Side chains at the interface between a nanobody and a Frankia protein

The target is a pyridoxamine 5'-phosphate oxidase N-terminal domain-containing protein from the bacterium Frankia, and the chain used here may be just one domain of it. The site draws on helices, strands and loops, and the binder is a nanobody (VHH) of 117 residues.

Target sequence: MTLIPETHRDLAQNAEVAILTTLGPDGAPQTTAVGYLLDDGVFRISVSSDKQKLKNLQRTPQCSLFLLDITNVYRTVEVRGTAEVILDDDYTWAAKIAESRGRTADDIRKLTPPGEHRYSIAVTPTKVNTFG

Starting nanobody: QLQLVESGGGLVQAGGSMRLSCAASGFNNIFAMGWHRQAPGKQRELVAKIEDTSTTYDDSVKGRFTISRDNTKNTVYLQMNSLKVEDTAVYYCAADIAGEDYLVIYWGQGTQVTVSS

Computed backbone of the complex, before any changes:
Amino acid sequence: MTLIPETHRDLAQNAEVAILTTLGPDGAPQTTAVGYLLDDGVFRISVSSDKQKLKNLQRTPQCSLFLLDITNVYRTVEVRGTAEVILDDDYTWAAKIAESRGRTADDIRKLTPPGEHRYSIAVTPTKVNTFG
Amino acid sequence: QLQLVESGGGLVQAGGSMRLSCAASGFNNIFAMGWHRQAPGKQRELVAKIEDTSTTYDDSVKGRFTISRDNTKNTVYLQMNSLKVEDTAVYYCAADIAGEDYLVIYWGQGTQVTVSS
């Protein structure tokens, strides 16, 4: 069973972006918008190797994701969880995430700066809070 | 205000032509613009996409449809020639908006194109 209540599974599944918060050096938070795929209860995120959020998660795997219904901003899901960071040089997860939104791995390659690599972040929820 | 404003749909006879327009306003990070369509009982599918100088077409419309862009107005056009009954659908303008390391799609409200025999 997923920790996400049935009332908010549509939001968790279908939000266009999630807001990811990671902990940087000295515990300072960094918050950014990310594309994602919710796959079998795990939030999958593709990140290029030059991003600070990747470095943060490699050091400290605790993170949160916030999902907000843009048609009703009081309707929200907060996910607290832990991240596993995995090299994705063959674009296996990048492709799955992109294709879930009608895009391709090539679209993600175009966003990846020259000389950088893709990583997959798997966020396993440990606590979920909903509002609305 | 972020807006995609579609125009140009309607009724046309098979073999005819129609031009759709989509004006984007309030966006300053557009990665690509394009057209998708959804026929009754079917999934929404890509018709044509324009990205910088490159164009992509669904095989079913190649040679009949042309996507173009007015660089000064952030407006894309879909010229549809040799229309067939199977082209009947709601046509949606779409903008792929680039975030830091992801793409987000923004949809217009759609315009009906009906091709009669």

Residues are numbered sequentially along each chain, without an antibody numbering scheme. On the target, a helical stretch presents Asp106, Asp107, Lys110 and Leu111, with Arg103 in a neighbouring loop. Val17, Ala33 and Val34 form a nonpolar patch near Glu16, while Ser48, Lys51, Lys53 and Arg118 make up a polar, positively charged region.

All structures and outcomes here come from computation, and none from measurement. Each candidate is compared with the reference, the best design so far, which at first is the starting nanobody.

The first candidate carries F31Q in CDR1, where the binder's Phe31 rests against target Lys110. It is a poorer predicted binder and is set aside. The variant cannot be placed reliably on the target, so its contacts are unknown. A flat ring may suit the long hydrocarbon stem of lysine better than an amide does.

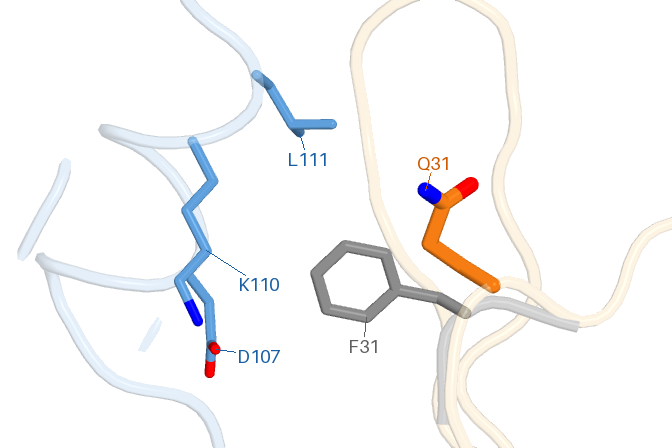
F31Q beside target Asp107, Lys110 and Leu111, with the old side chain in gray, the new one in orange and target residues in blue. Throughout, dashed lines are the polar contacts of just the one model drawn; some don't hold up in repeat predictions, and the text doesn't count them.

In CDR3, I105M replaces an isoleucine that only grazes target Glu16 and Arg103. The result is a better predicted binder, which becomes the reference. Met105 makes a backbone hydrogen bond with Glu16. Elsewhere, binder Phe31 gains packing against target Asp107 while binder Leu103 loses it. The flexible, unbranched methionine perhaps lets the loop settle differently.

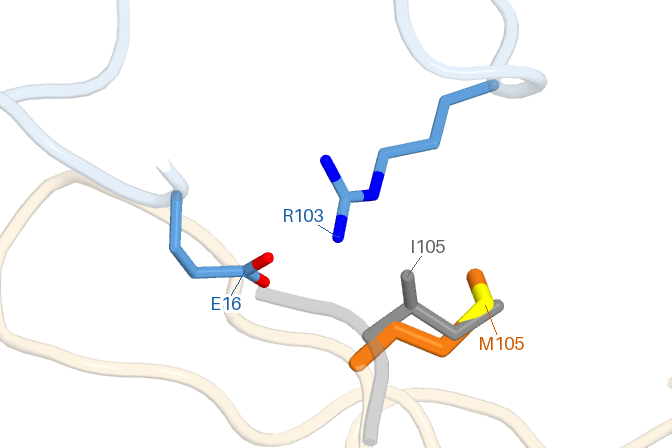
I105M with target Glu16 and Arg103.

The next candidate combines K49N in CDR2 with D101G in CDR3. Binder Lys49 forms a salt bridge with target Asp107. Binder Asp101 forms one with target Arg118, hydrogen bonds to the backbone of Ser48 and lies against Lys51. This is a far poorer predicted binder, with no dependable model of the complex. Removing two charge pairs is a likely cause, though the cost cannot be divided between the substitutions.

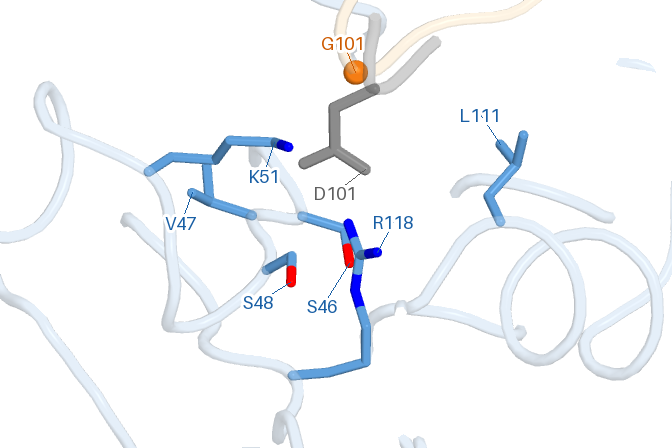
D101G laid onto the earlier design's pose, near target Ser48, Lys51 and Arg118.

L103F and V104I alter neighbours in CDR3. Binder Leu103 touches target Arg103 and Leu111 and has a backbone hydrogen bond with that arginine, while binder Val104 touches target Glu16. Together the substitutions give a much poorer predicted binder whose placement is uncertain. Both add bulk and may crowd the interface, but this candidate alone cannot show which matters.

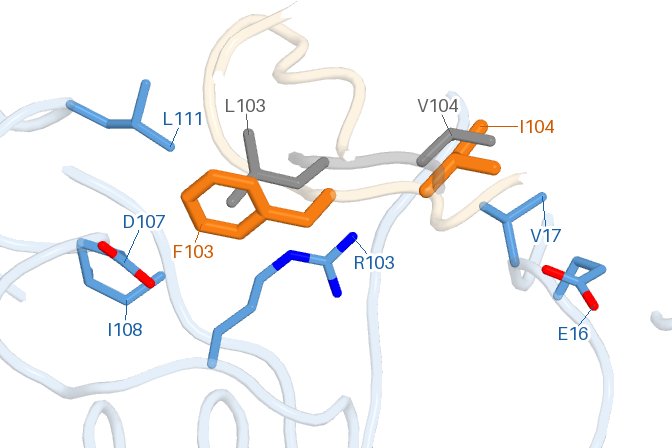
L103F and V104I among target Glu16, Val17, Arg103 and Leu111.

L103I changes only the leucine that lies against target Arg103 and Leu111. The candidate is a far poorer predicted binder, and no new contacts can be assigned with confidence. Isoleucine matches leucine in size and is similarly nonpolar, but it branches one carbon nearer the backbone. Shape therefore seems to count at this position.

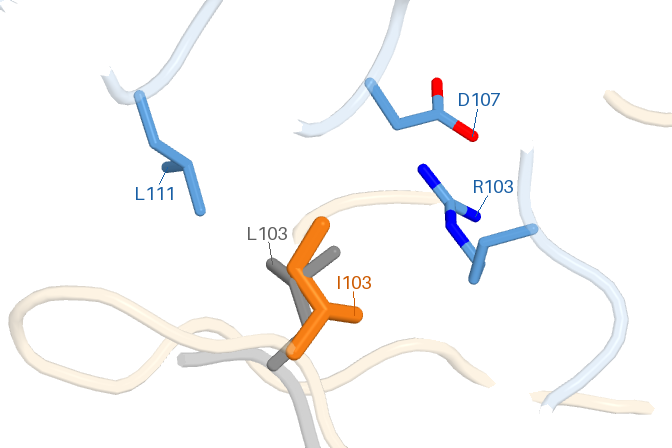
L103I with target Arg103, Asp107 and Leu111.

M105L exchanges the binder methionine that has a backbone hydrogen bond with target Glu16. This makes a poorer predicted binder, so Met105 stays. Leucine lacks the bond and merely brushes Glu16 and Arg103 on the target, as isoleucine does. That both branched residues behave alike suggests that an unbranched chain helps position the backbone.

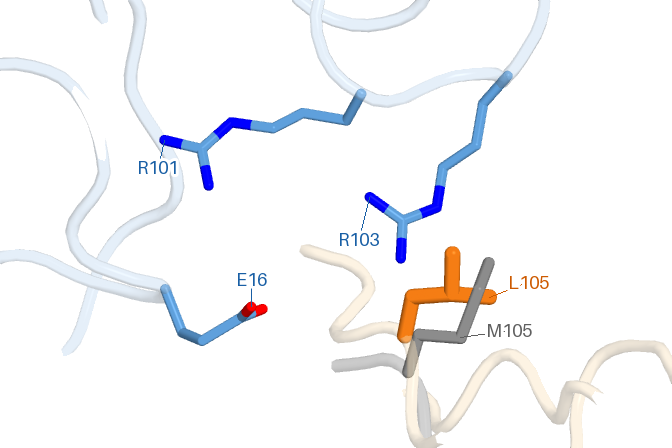
M105L near target Glu16, Arg101 and Arg103.

E51R and D101R turn two acidic binder residues into arginines. Glu51, in CDR2, lies along target Lys110 and forms a salt bridge with it, but also sits near the like charge of Asp107. Asp101 engages target Ser48, Lys51 and Arg118. The pair yields a far poorer predicted binder with no trustworthy bound arrangement. Arginines facing Lys110 and Arg118 would probably be repelled, although neither effect is isolated here.

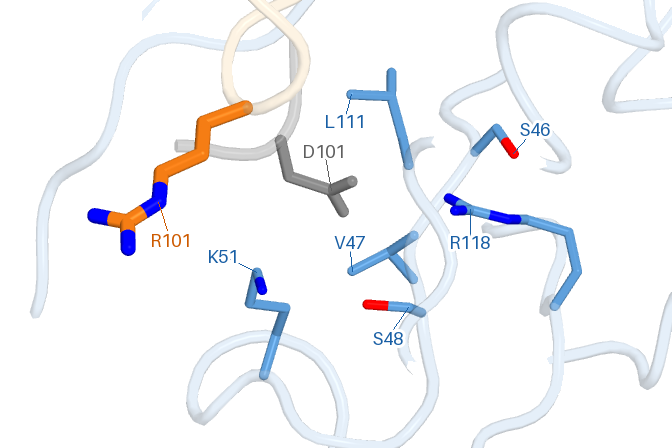
D101R with target Ser48, Lys51 and Arg118.

Y102L acts on the CDR3 tyrosine that covers target Val17, Ala33 and Val34. With leucine there, the nanobody is a much poorer predicted binder, and its position on the target is unresolved. Leucine suits nonpolar surroundings in general, but it probably cannot span this patch as a broad ring does.

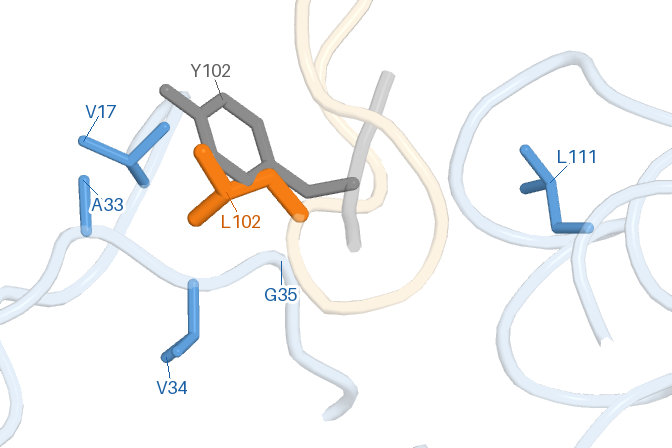
Y102L beside target Val17, Ala33, Val34 and Gly35.

L103F now appears alone, replacing the binder leucine in contact with target Arg103 and Leu111. It is a far poorer predicted binder and gives no reliable contacts. This substitution is thus enough for a large loss without V104I. Taken with L103I, it suggests a space that fits leucine closely and accepts neither a ring nor different branching.

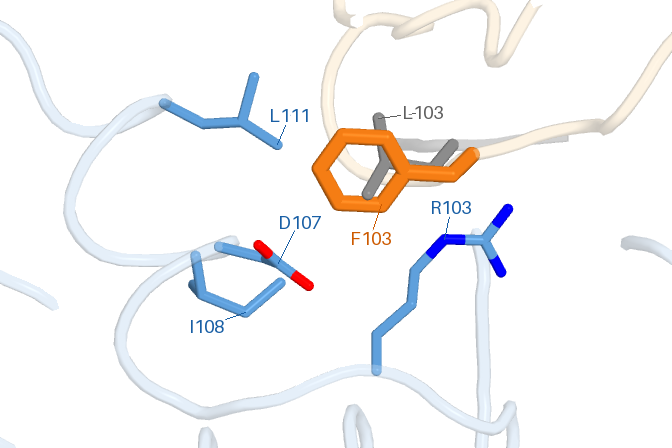
L103F among target Arg103, Asp107, Ile108 and Leu111.

F31L returns to CDR1, where Phe31 in the current reference lies against target Asp107, Lys110 and Leu111. The outcome is a far poorer predicted binder that cannot be confidently positioned. Since neither leucine nor glutamine stands in for phenylalanine, the ring seems to supply more than nonpolar character. The contacts do not explain why leucine brings the larger drop, and the two comparisons use different references.

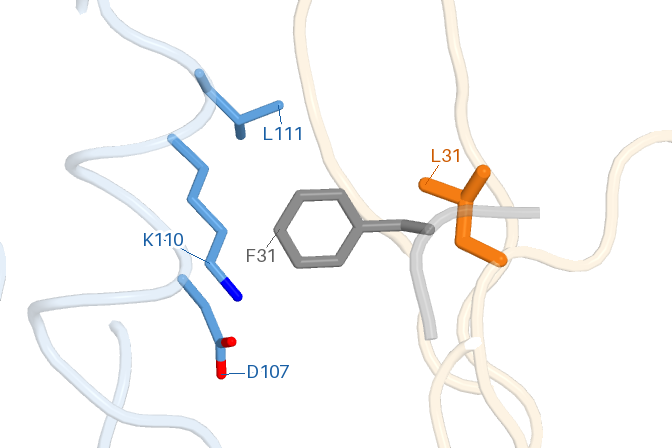
F31L with target Asp107, Lys110 and Leu111.

E100D shortens a CDR3 glutamate that leans on target Lys51. Although the charge is kept, the candidate is a much poorer predicted binder. Its contacts cannot be read with any certainty. Lost reach is a plausible reason, but the modelled packing hardly accounts for so large an effect.

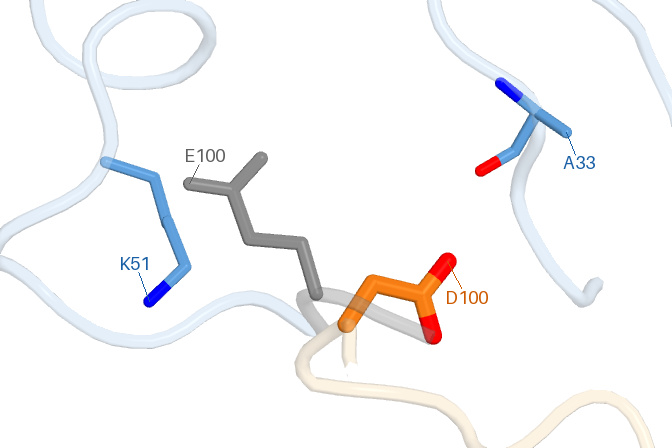
E100D near target Ala33 and Lys51.

E51Q removes the charge from the binder glutamate that pairs with target Lys110 and sits close to Asp107. This candidate is a better predicted binder and takes over as the reference. Gln51 still lies along Lys110, with a hydrogen bond in place of the salt bridge. Relief from repulsion by Asp107 probably outweighs the lost attraction, which illustrates why a salt bridge should be judged together with the charges around it.

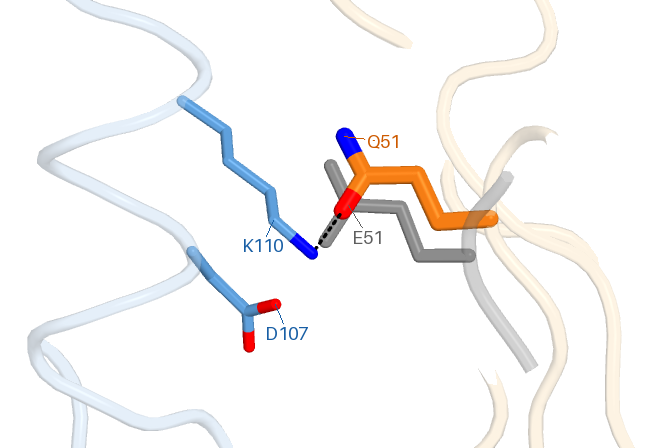
E51Q with target Asp107 and Lys110.

K49V puts a short nonpolar side chain in place of the CDR2 lysine paired with target Asp107. A far poorer predicted binder results, without a credible model of its interface. Valine has neither the charge nor the length for that salt bridge. Its loss is the likely cause, and may also contribute in the earlier candidate containing K49N.

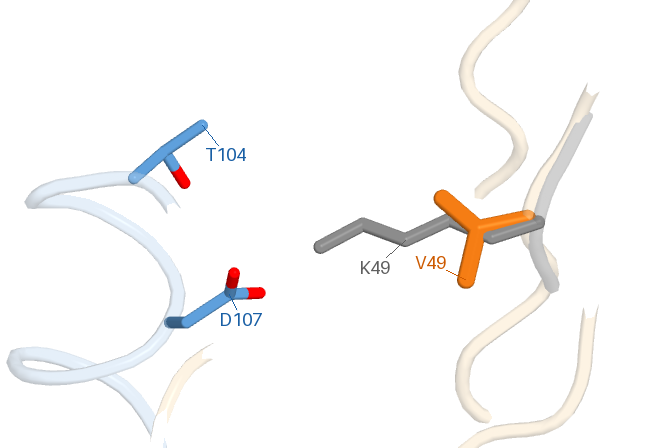
K49V laid onto the earlier design's pose, beside target Thr104 and Asp107.

Q51Y and S54D come together in CDR2. Binder Gln51 touches and hydrogen bonds to target Lys110, which binder Ser54 scarcely reaches. The combination is a better predicted binder, and both substitutions pass into the reference. Tyr51 rests against Asp107 and Lys110 and hydrogen bonds to Asp107. Asp54 contacts Lys110 and forms a salt bridge with it, despite lying near the negative charge of target Asp106. Meanwhile, binder Leu103 loses its backbone hydrogen bond with target Arg103. The gain may come from giving Lys110 an acidic partner while position 51 stays neutral, but neither substitution can be credited alone.

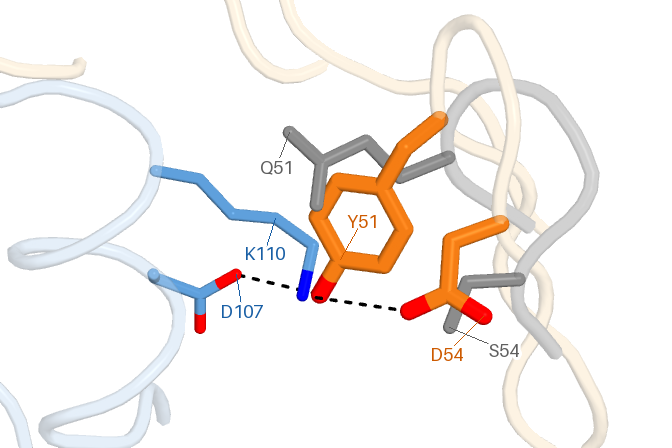
Q51Y and S54D with target Asp107 and Lys110.

F31K and V104E introduce charges at two nonpolar binder positions. Phe31 contacts target Asp107, Lys110 and Leu111, and Val104 contacts target Glu16. The candidate is a far poorer predicted binder, so the reference stands. No bound geometry can be trusted, but lysine would remove the ring and bring a positive charge near Lys110, while glutamate would face another acid in Glu16. Either or both could be responsible.

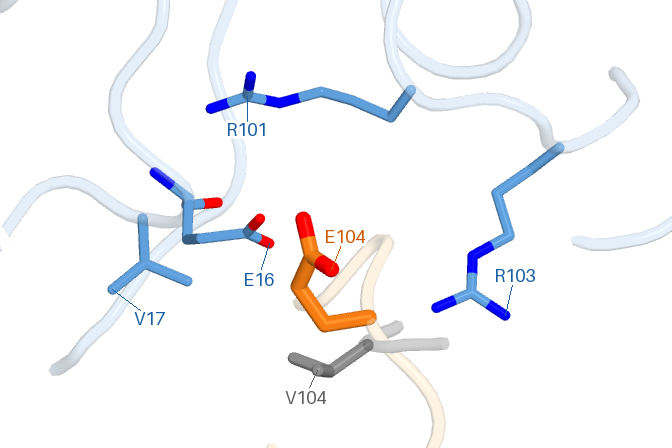
V104E near target Glu16, Val17, Arg101 and Arg103.

The best design overall carries I105M, E51Y (by way of glutamine) and S54D. It is a far better predicted binder than the starting nanobody, and its interface is modelled with moderate confidence.

Final nanobody: QLQLVESGGGLVQAGGSMRLSCAASGFNNIFAMGWHRQAPGKQRELVAKIYDTDTTYDDSVKGRFTISRDNTKNTVYLQMNSLKVEDTAVYYCAADIAGEDYLVMYWGQGTQVTVSS

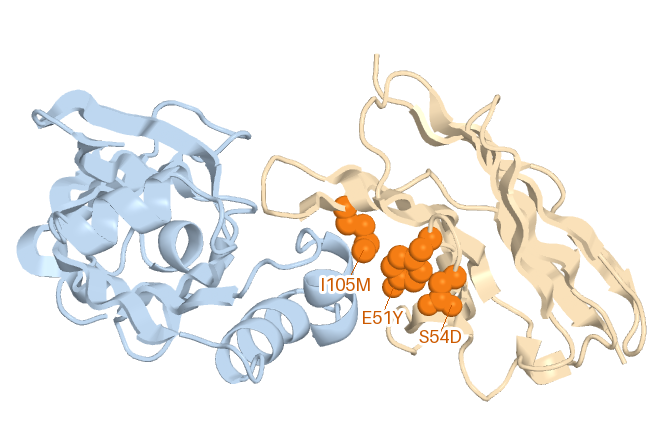
The whole final complex, with the target in pale blue, the binder in pale orange and the side chains that differ from the start as orange spheres.

Against the target's helical stretch, the predictions favor an aromatic Phe31 and a positive Lys49 to pair with Asp107. They also favor a neutral hydrogen bonding residue at binder position 51, with the best result coming from Tyr51 accompanied by Asp54, which pairs with target Lys110.

In CDR3, they favor the full length of Glu100 against target Lys51, the ring of Tyr102 over the nonpolar patch, the particular shape of Leu103 against target Arg103 and Leu111, and unbranched Met105 near Glu16. Binder Asp101, paired with target Arg118, and binder Val104, against target Glu16, seem worth keeping, although neither is varied alone. Binder Asp96 forms a salt bridge with target Arg103 and is untested.

The predictions argue against removing the rings at binder positions 31 and 102, giving up the charge at 49, or placing a charge beside a like one without a compensating partner. Even conservative substitutions call for care on this target, since L103I and E100D each give a far poorer predicted binder.